Engineer: The target is a NIPSNAP domain-containing protein from Pseudomonas: MITCHVRYVIDPYQLPAFENYSRQWIRVVTRMGGNHHGYFLPAEGANNIAYCLFSFSNLADYERYRSEAEVDPECVELVTQASEQKFILSYERSFLRPVLV

The starting binder is: SLENVENMSNKEAVKAVEEYAEKMGKSPQEAVKYLIEEYSGSEERKALKAYIRVAMLLGVDYKEIREAQKKKQ

Structure prediction before any mutation:
């Protein structure tokens, strides 16, 4: 199992837009065979850092998901919304081995 | 012209599809679904992505977009 971790630098004045984006991605990743562990938005401390975590069986399954997402109409819409509204300023993606109980 | 559609802005790409649709005697929605159908069977994935984006901007339902993609699979 491989876990994709994403650290977002977001526009703190557009948190509602980012939250709606997050809810849609949880549903879409799940529909596309991923196990989504959720988005984590600012509560205390920094007001502009968010995280998400989702998993696939292996990197090959993740890469297949990425390829399919490029032409999935819901994924295309979500990426277009983020690009046009600019609520994501930057991000870092990492691939991790999960330890779950 | 639909040449280089993958590098067009949203407004440019919509206008290009509308012009193509007029020449073909189709609505813009019908024309973009046809383009998605044609490009789903090709290696031109960037152009396909651009046509999917135009279809959504023109209000084409996700179900219809997916159906157009399936006709070439």

Analyst: Every structure and binding effect discussed here is computed rather than measured.

Engineer: Could you check whether R66H, in binder helix 4, gives the target a stronger partner than the starting design?

Analyst: That design, our baseline, has no reliable pose, so Arg66's contacts are unknown. The prediction is a weaker partner. The variant can't be placed either, leaving the loss unexplained.

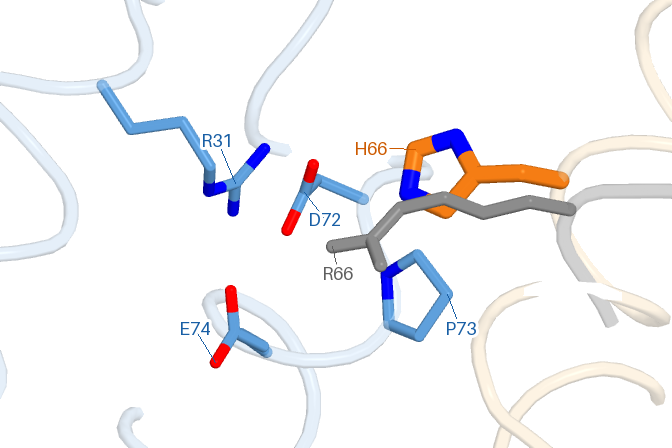
R66H with target Arg31, Asp72, Pro73 and Glu74, showing the old side chain in gray, the new in orange and target residues in blue. Dashes in these pictures mark polar contacts in a single prediction; the discussion ignores those that don't recur across predictions.

Engineer: Would you keep or drop L48S, in binder helix 3?

Analyst: Leu48's contacts are also unknown here. Drop it; predicted binding suffers. The pose stays uncertain, though serine may remove useful hydrophobic surface.

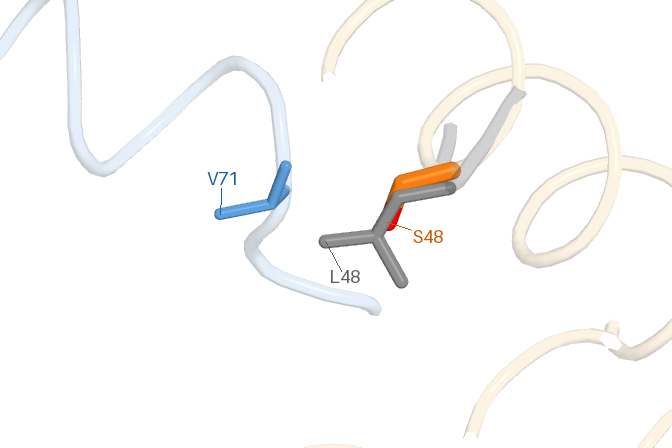
L48S with target Val71.

Engineer: Is the binder improved by R53Q, also in helix 3?

Analyst: Arg53 has no assignable partners. It appears not; the prediction is about the same, and removing the charge leaves the pose unresolved.

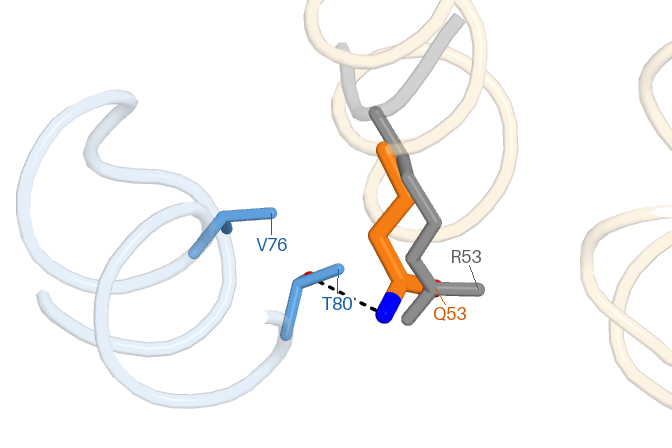
R53Q with target Val76 and Thr80.

Engineer: Does M56I, further along that helix, give the target a stronger partner?

Analyst: Met56 can't be placed against the target. Yes, a far stronger predicted partner, and the new baseline. A clear pose emerges, with Ile56 against target Pro73, Val76 and Glu77. Its compact, branched side chain probably fits this patch better than flexible methionine.

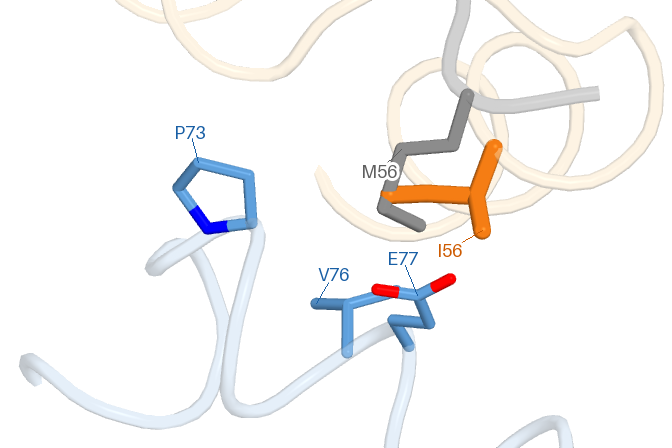
M56I with target Pro73, Val76 and Glu77.

Engineer: Binder Arg66 now forms salt bridges with target Asp72 and Glu74 and touches Pro73, near the target's positive Arg31. Would you keep R66Q?

Analyst: Drop it; modelled binding suffers. Glutamine retains only Pro73, and binder Lys49 loses its salt bridge to target Glu70. Attraction to the acids seems to outweigh repulsion from Arg31.

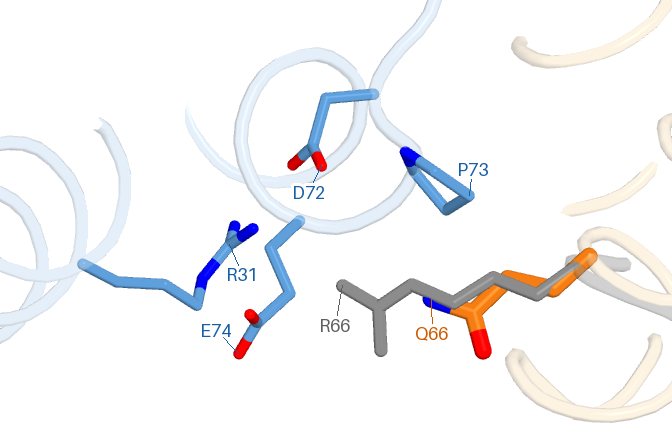
R66Q with target Arg31, Asp72, Pro73 and Glu74.

Engineer: Is the binder improved by I56R, replacing the isoleucine against target Pro73, Val76 and Glu77?

Analyst: It appears not; predicted binding worsens. Arginine touches Glu77 and forms a salt bridge with it, but leaves Pro73 and Val76. The charge pair apparently can't repay the lost nonpolar packing.

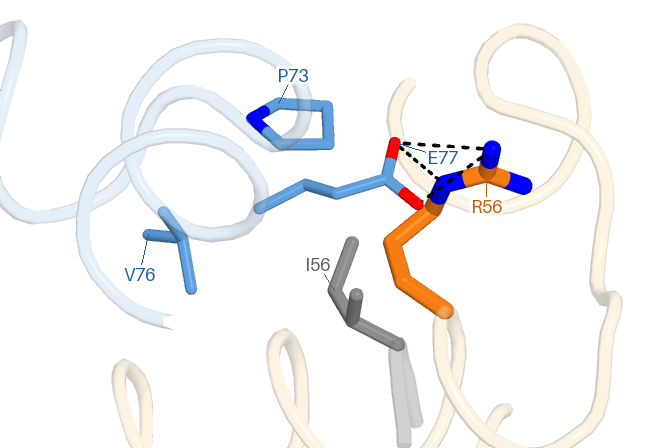
I56R with target Pro73, Val76 and Glu77.

Engineer: Asn10, in binder helix 1, hydrogen-bonds to target Glu84. Could you check whether N10G makes a stronger partner?

Analyst: No, a roughly equivalent one is predicted, so the baseline stands. Glycine makes no lasting target contact, suggesting that the hydrogen bond contributes little.

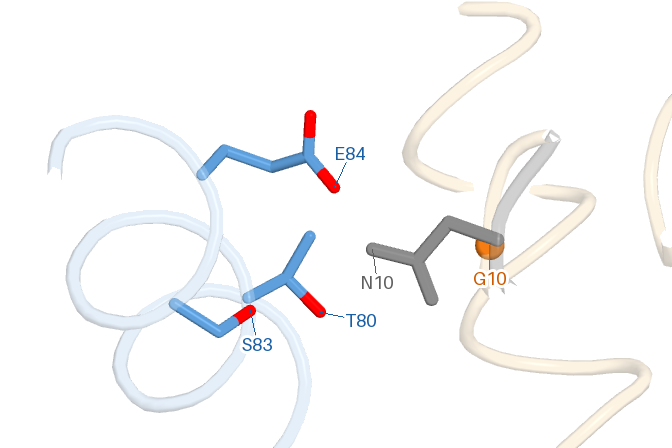
N10G with target Thr80, Ser83 and Glu84.

Engineer: Ile65, in binder helix 4, rests on target Pro73. Would you keep I65L or drop it?

Analyst: Drop it; computed binding suffers. Leucine still meets Pro73, so the contacts don't explain the loss. Its different branching may fit less snugly.

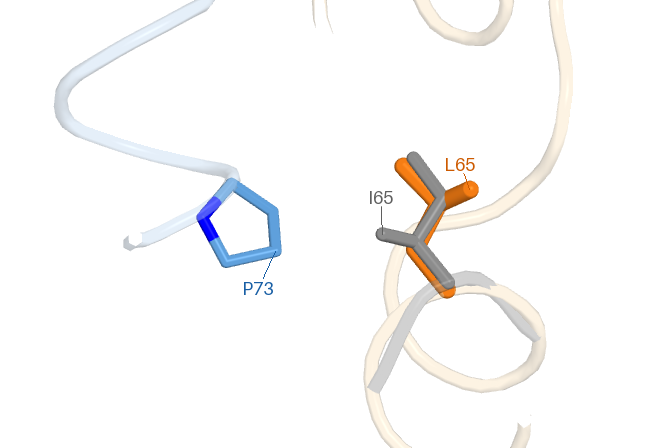
I65L with target Pro73.

Engineer: Leu57, in binder helix 3, lies against target Thr80. Is the binder improved by L57K?

Analyst: It appears so, by a large predicted margin, and this becomes the baseline. Lysine trades the Thr80 contact for a salt bridge with target Glu84. A positive charge likely suits this polar, acidic spot better than leucine.

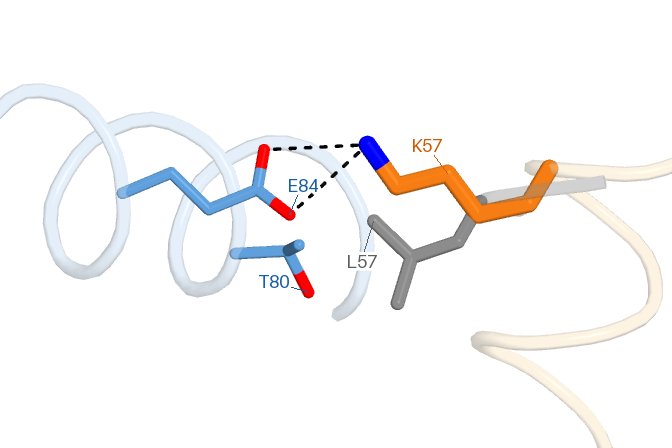
L57K with target Thr80 and Glu84.

Engineer: Tyr62, in binder helix 4, touches target Pro73, Glu74 and Glu77 and hydrogen-bonds to Glu77. Does Y62W make a stronger partner?

Analyst: No, a far weaker one in the prediction. Tryptophan keeps Pro73 and Glu74 but loses Glu77. Binder Asn10, Arg53 and Ile56 also lose target Glu84, Thr80 and Pro73, respectively. The larger ring lacks tyrosine's hydroxyl and may push the interface out of alignment.

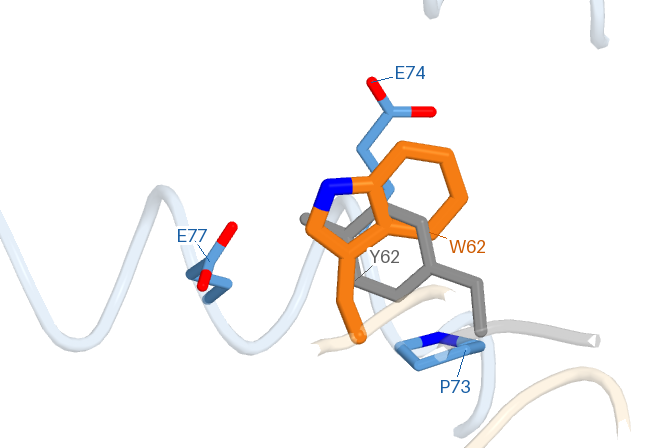
Y62W with target Pro73, Glu74 and Glu77.

Engineer: Binder Arg53 sits against target Thr80 in this baseline. Would you keep or drop R53I?

Analyst: Keep it; predicted binding improves, making this the baseline. Isoleucine meets target Val76 instead, although binder Ile56 slips off target Pro73. Hydrophobic contact with the valine plausibly accounts for the gain.

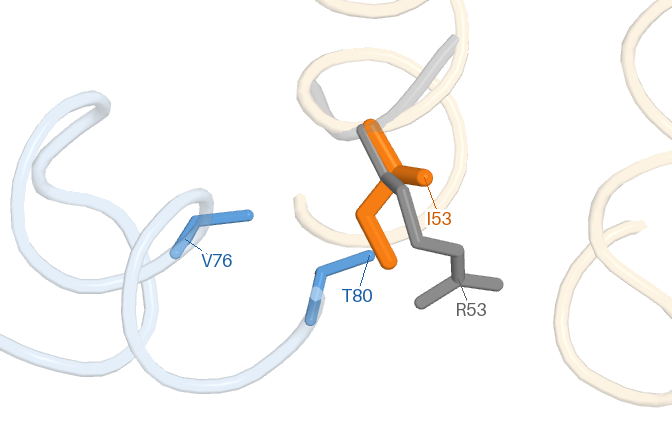
R53I with target Val76 and Thr80.

Engineer: Is the binder improved by N10Q, lengthening the side chain that hydrogen-bonds to target Glu84?

Analyst: It appears not; modelled binding worsens sharply. Glutamine keeps that bond, and binder Ile56 even regains target Pro73, so the contacts offer no explanation. Since glycine is tolerated in an earlier baseline, extra length may be the trouble.

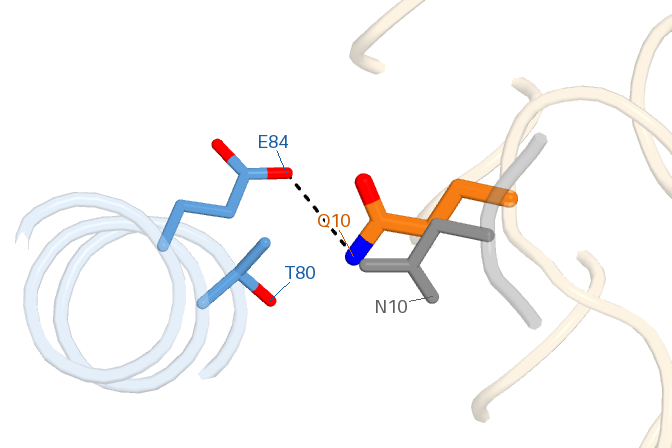
N10Q with target Thr80 and Glu84.

Engineer: Binder Arg66 still pairs with target Asp72 and Glu74 and touches Pro73. Could you check whether R66H makes a stronger partner on this baseline?

Analyst: No, a weaker one is predicted again. Histidine holds no steady target contact. Shorter and mostly uncharged, it probably shares glutamine's inability to pair with the acids.

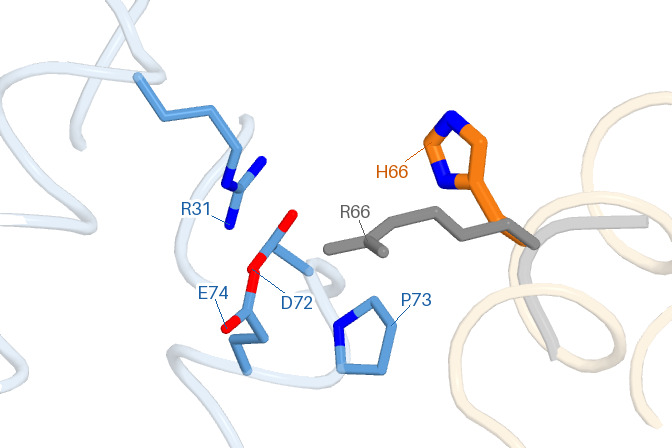
R66H with target Arg31, Asp72, Pro73 and Glu74.

Engineer: Binder Ile56 currently touches target Val76 and Glu77. Would you keep I56K?

Analyst: Drop it; predicted binding suffers badly. The variant has no trustworthy pose, so lysine's contacts are unknown. As with arginine, a long, charged side chain seems a poor substitute for compact hydrophobic packing.

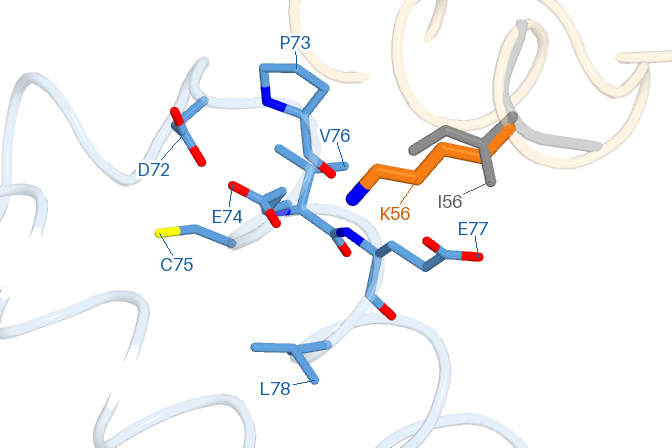
I56K laid onto the earlier design's pose, with target Asp72 through Leu78.

Engineer: Arg45, in binder helix 3, hydrogen-bonds to the side chain and backbone of target Ser67 and rests on target Val71. Is the binder improved by R45Y?

Analyst: It appears not; computed binding worsens. Tyrosine loses Ser67 and only grazes Val71, while binder Ile56 loses target Val76. A rigid ring probably can't reproduce arginine's flexible reach and hydrogen bonding.

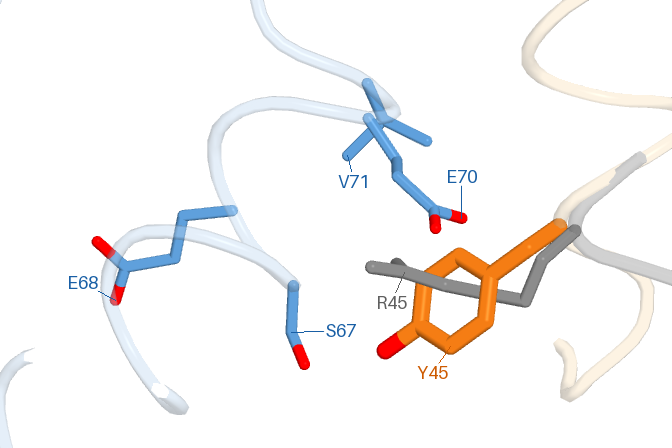
R45Y with target Ser67, Glu68, Glu70 and Val71.

Engineer: Binder Ile53 lies against target Val76. Does I53V give the target a stronger partner?

Analyst: No, about an equivalent one is expected, so isoleucine stays. Valine just brushes target Val76 and Thr80, suggesting that light contact from a branched hydrophobic residue is enough.

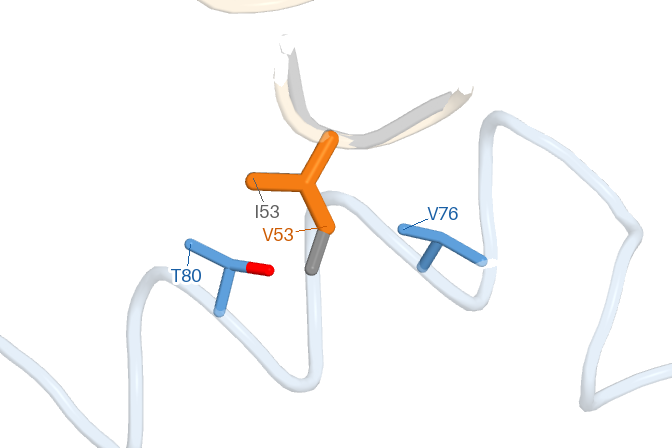
I53V with target Val76 and Thr80.

Engineer: Would you keep or drop R45E, replacing the binder arginine that holds target Ser67 and Val71?

Analyst: Drop it; predicted binding suffers severely, and the binder can no longer be placed with confidence. Glutamate can't donate arginine's hydrogen bonds and may be repelled by target Glu68 and Glu70.

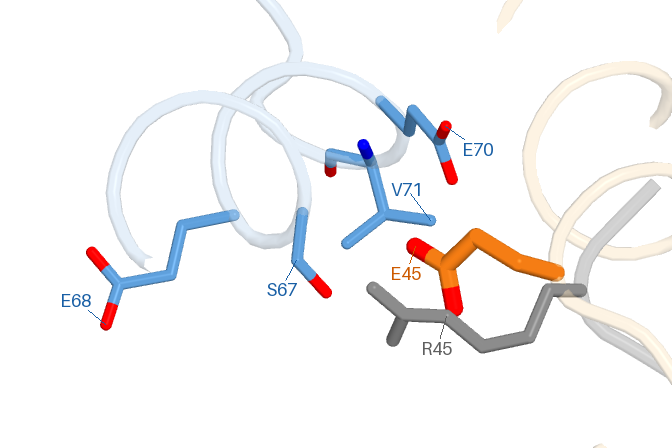
R45E laid onto the earlier design's pose, with target Ser67, Glu68, Glu70 and Val71.

Engineer: Which design comes out best overall?

Analyst: The one carrying M56I, L57K and R53I. It has a confidently modelled interface and is predicted to bind far better than the start: SLENVENMSNKEAVKAVEEYAEKMGKSPQEAVKYLIEEYSGSEERKALKAYIIVAIKLGVDYKEIREAQKKKQ

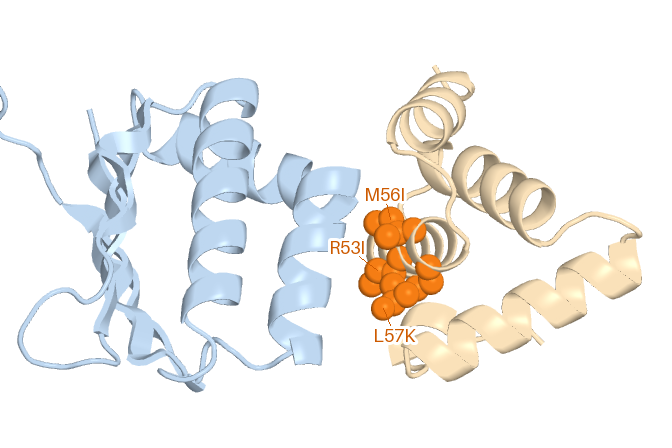
The whole final complex, with the target pale blue, the binder pale orange and side chains that differ from the start as orange spheres.

Engineer: What does this target want from a binder?

Analyst: The predictions favor hydrophobic packing on target Val71, Pro73 and Val76, bordered by positive charges that meet the target's acids. Binder Leu48, Ile52, Ile53 and Ile56 in helix 3 and Ile65 in helix 4 supply that packing. Isoleucine is the best residue tried at 56 and 65, while 53 accepts valine too.

Around that core, they favor binder Lys57 for target Glu84, binder Arg66 for target Asp72 and Glu74, binder Arg45 for target Ser67, and binder Tyr62 for target Glu77. Binder Gln69 hydrogen-bonds to the backbone of target Val71, though no replacement tests it or Ile52. Binder position 10 appears to prefer a small residue.

In the binder, the predictions discourage serine at 48, tryptophan at 62, glutamine at 10, and giving up arginine at 45 or 66, especially for an acid at 45. They also disfavor arginine or lysine at 56: even on this acidic surface, positive charge is expected to hurt where it displaces the central hydrophobic packing.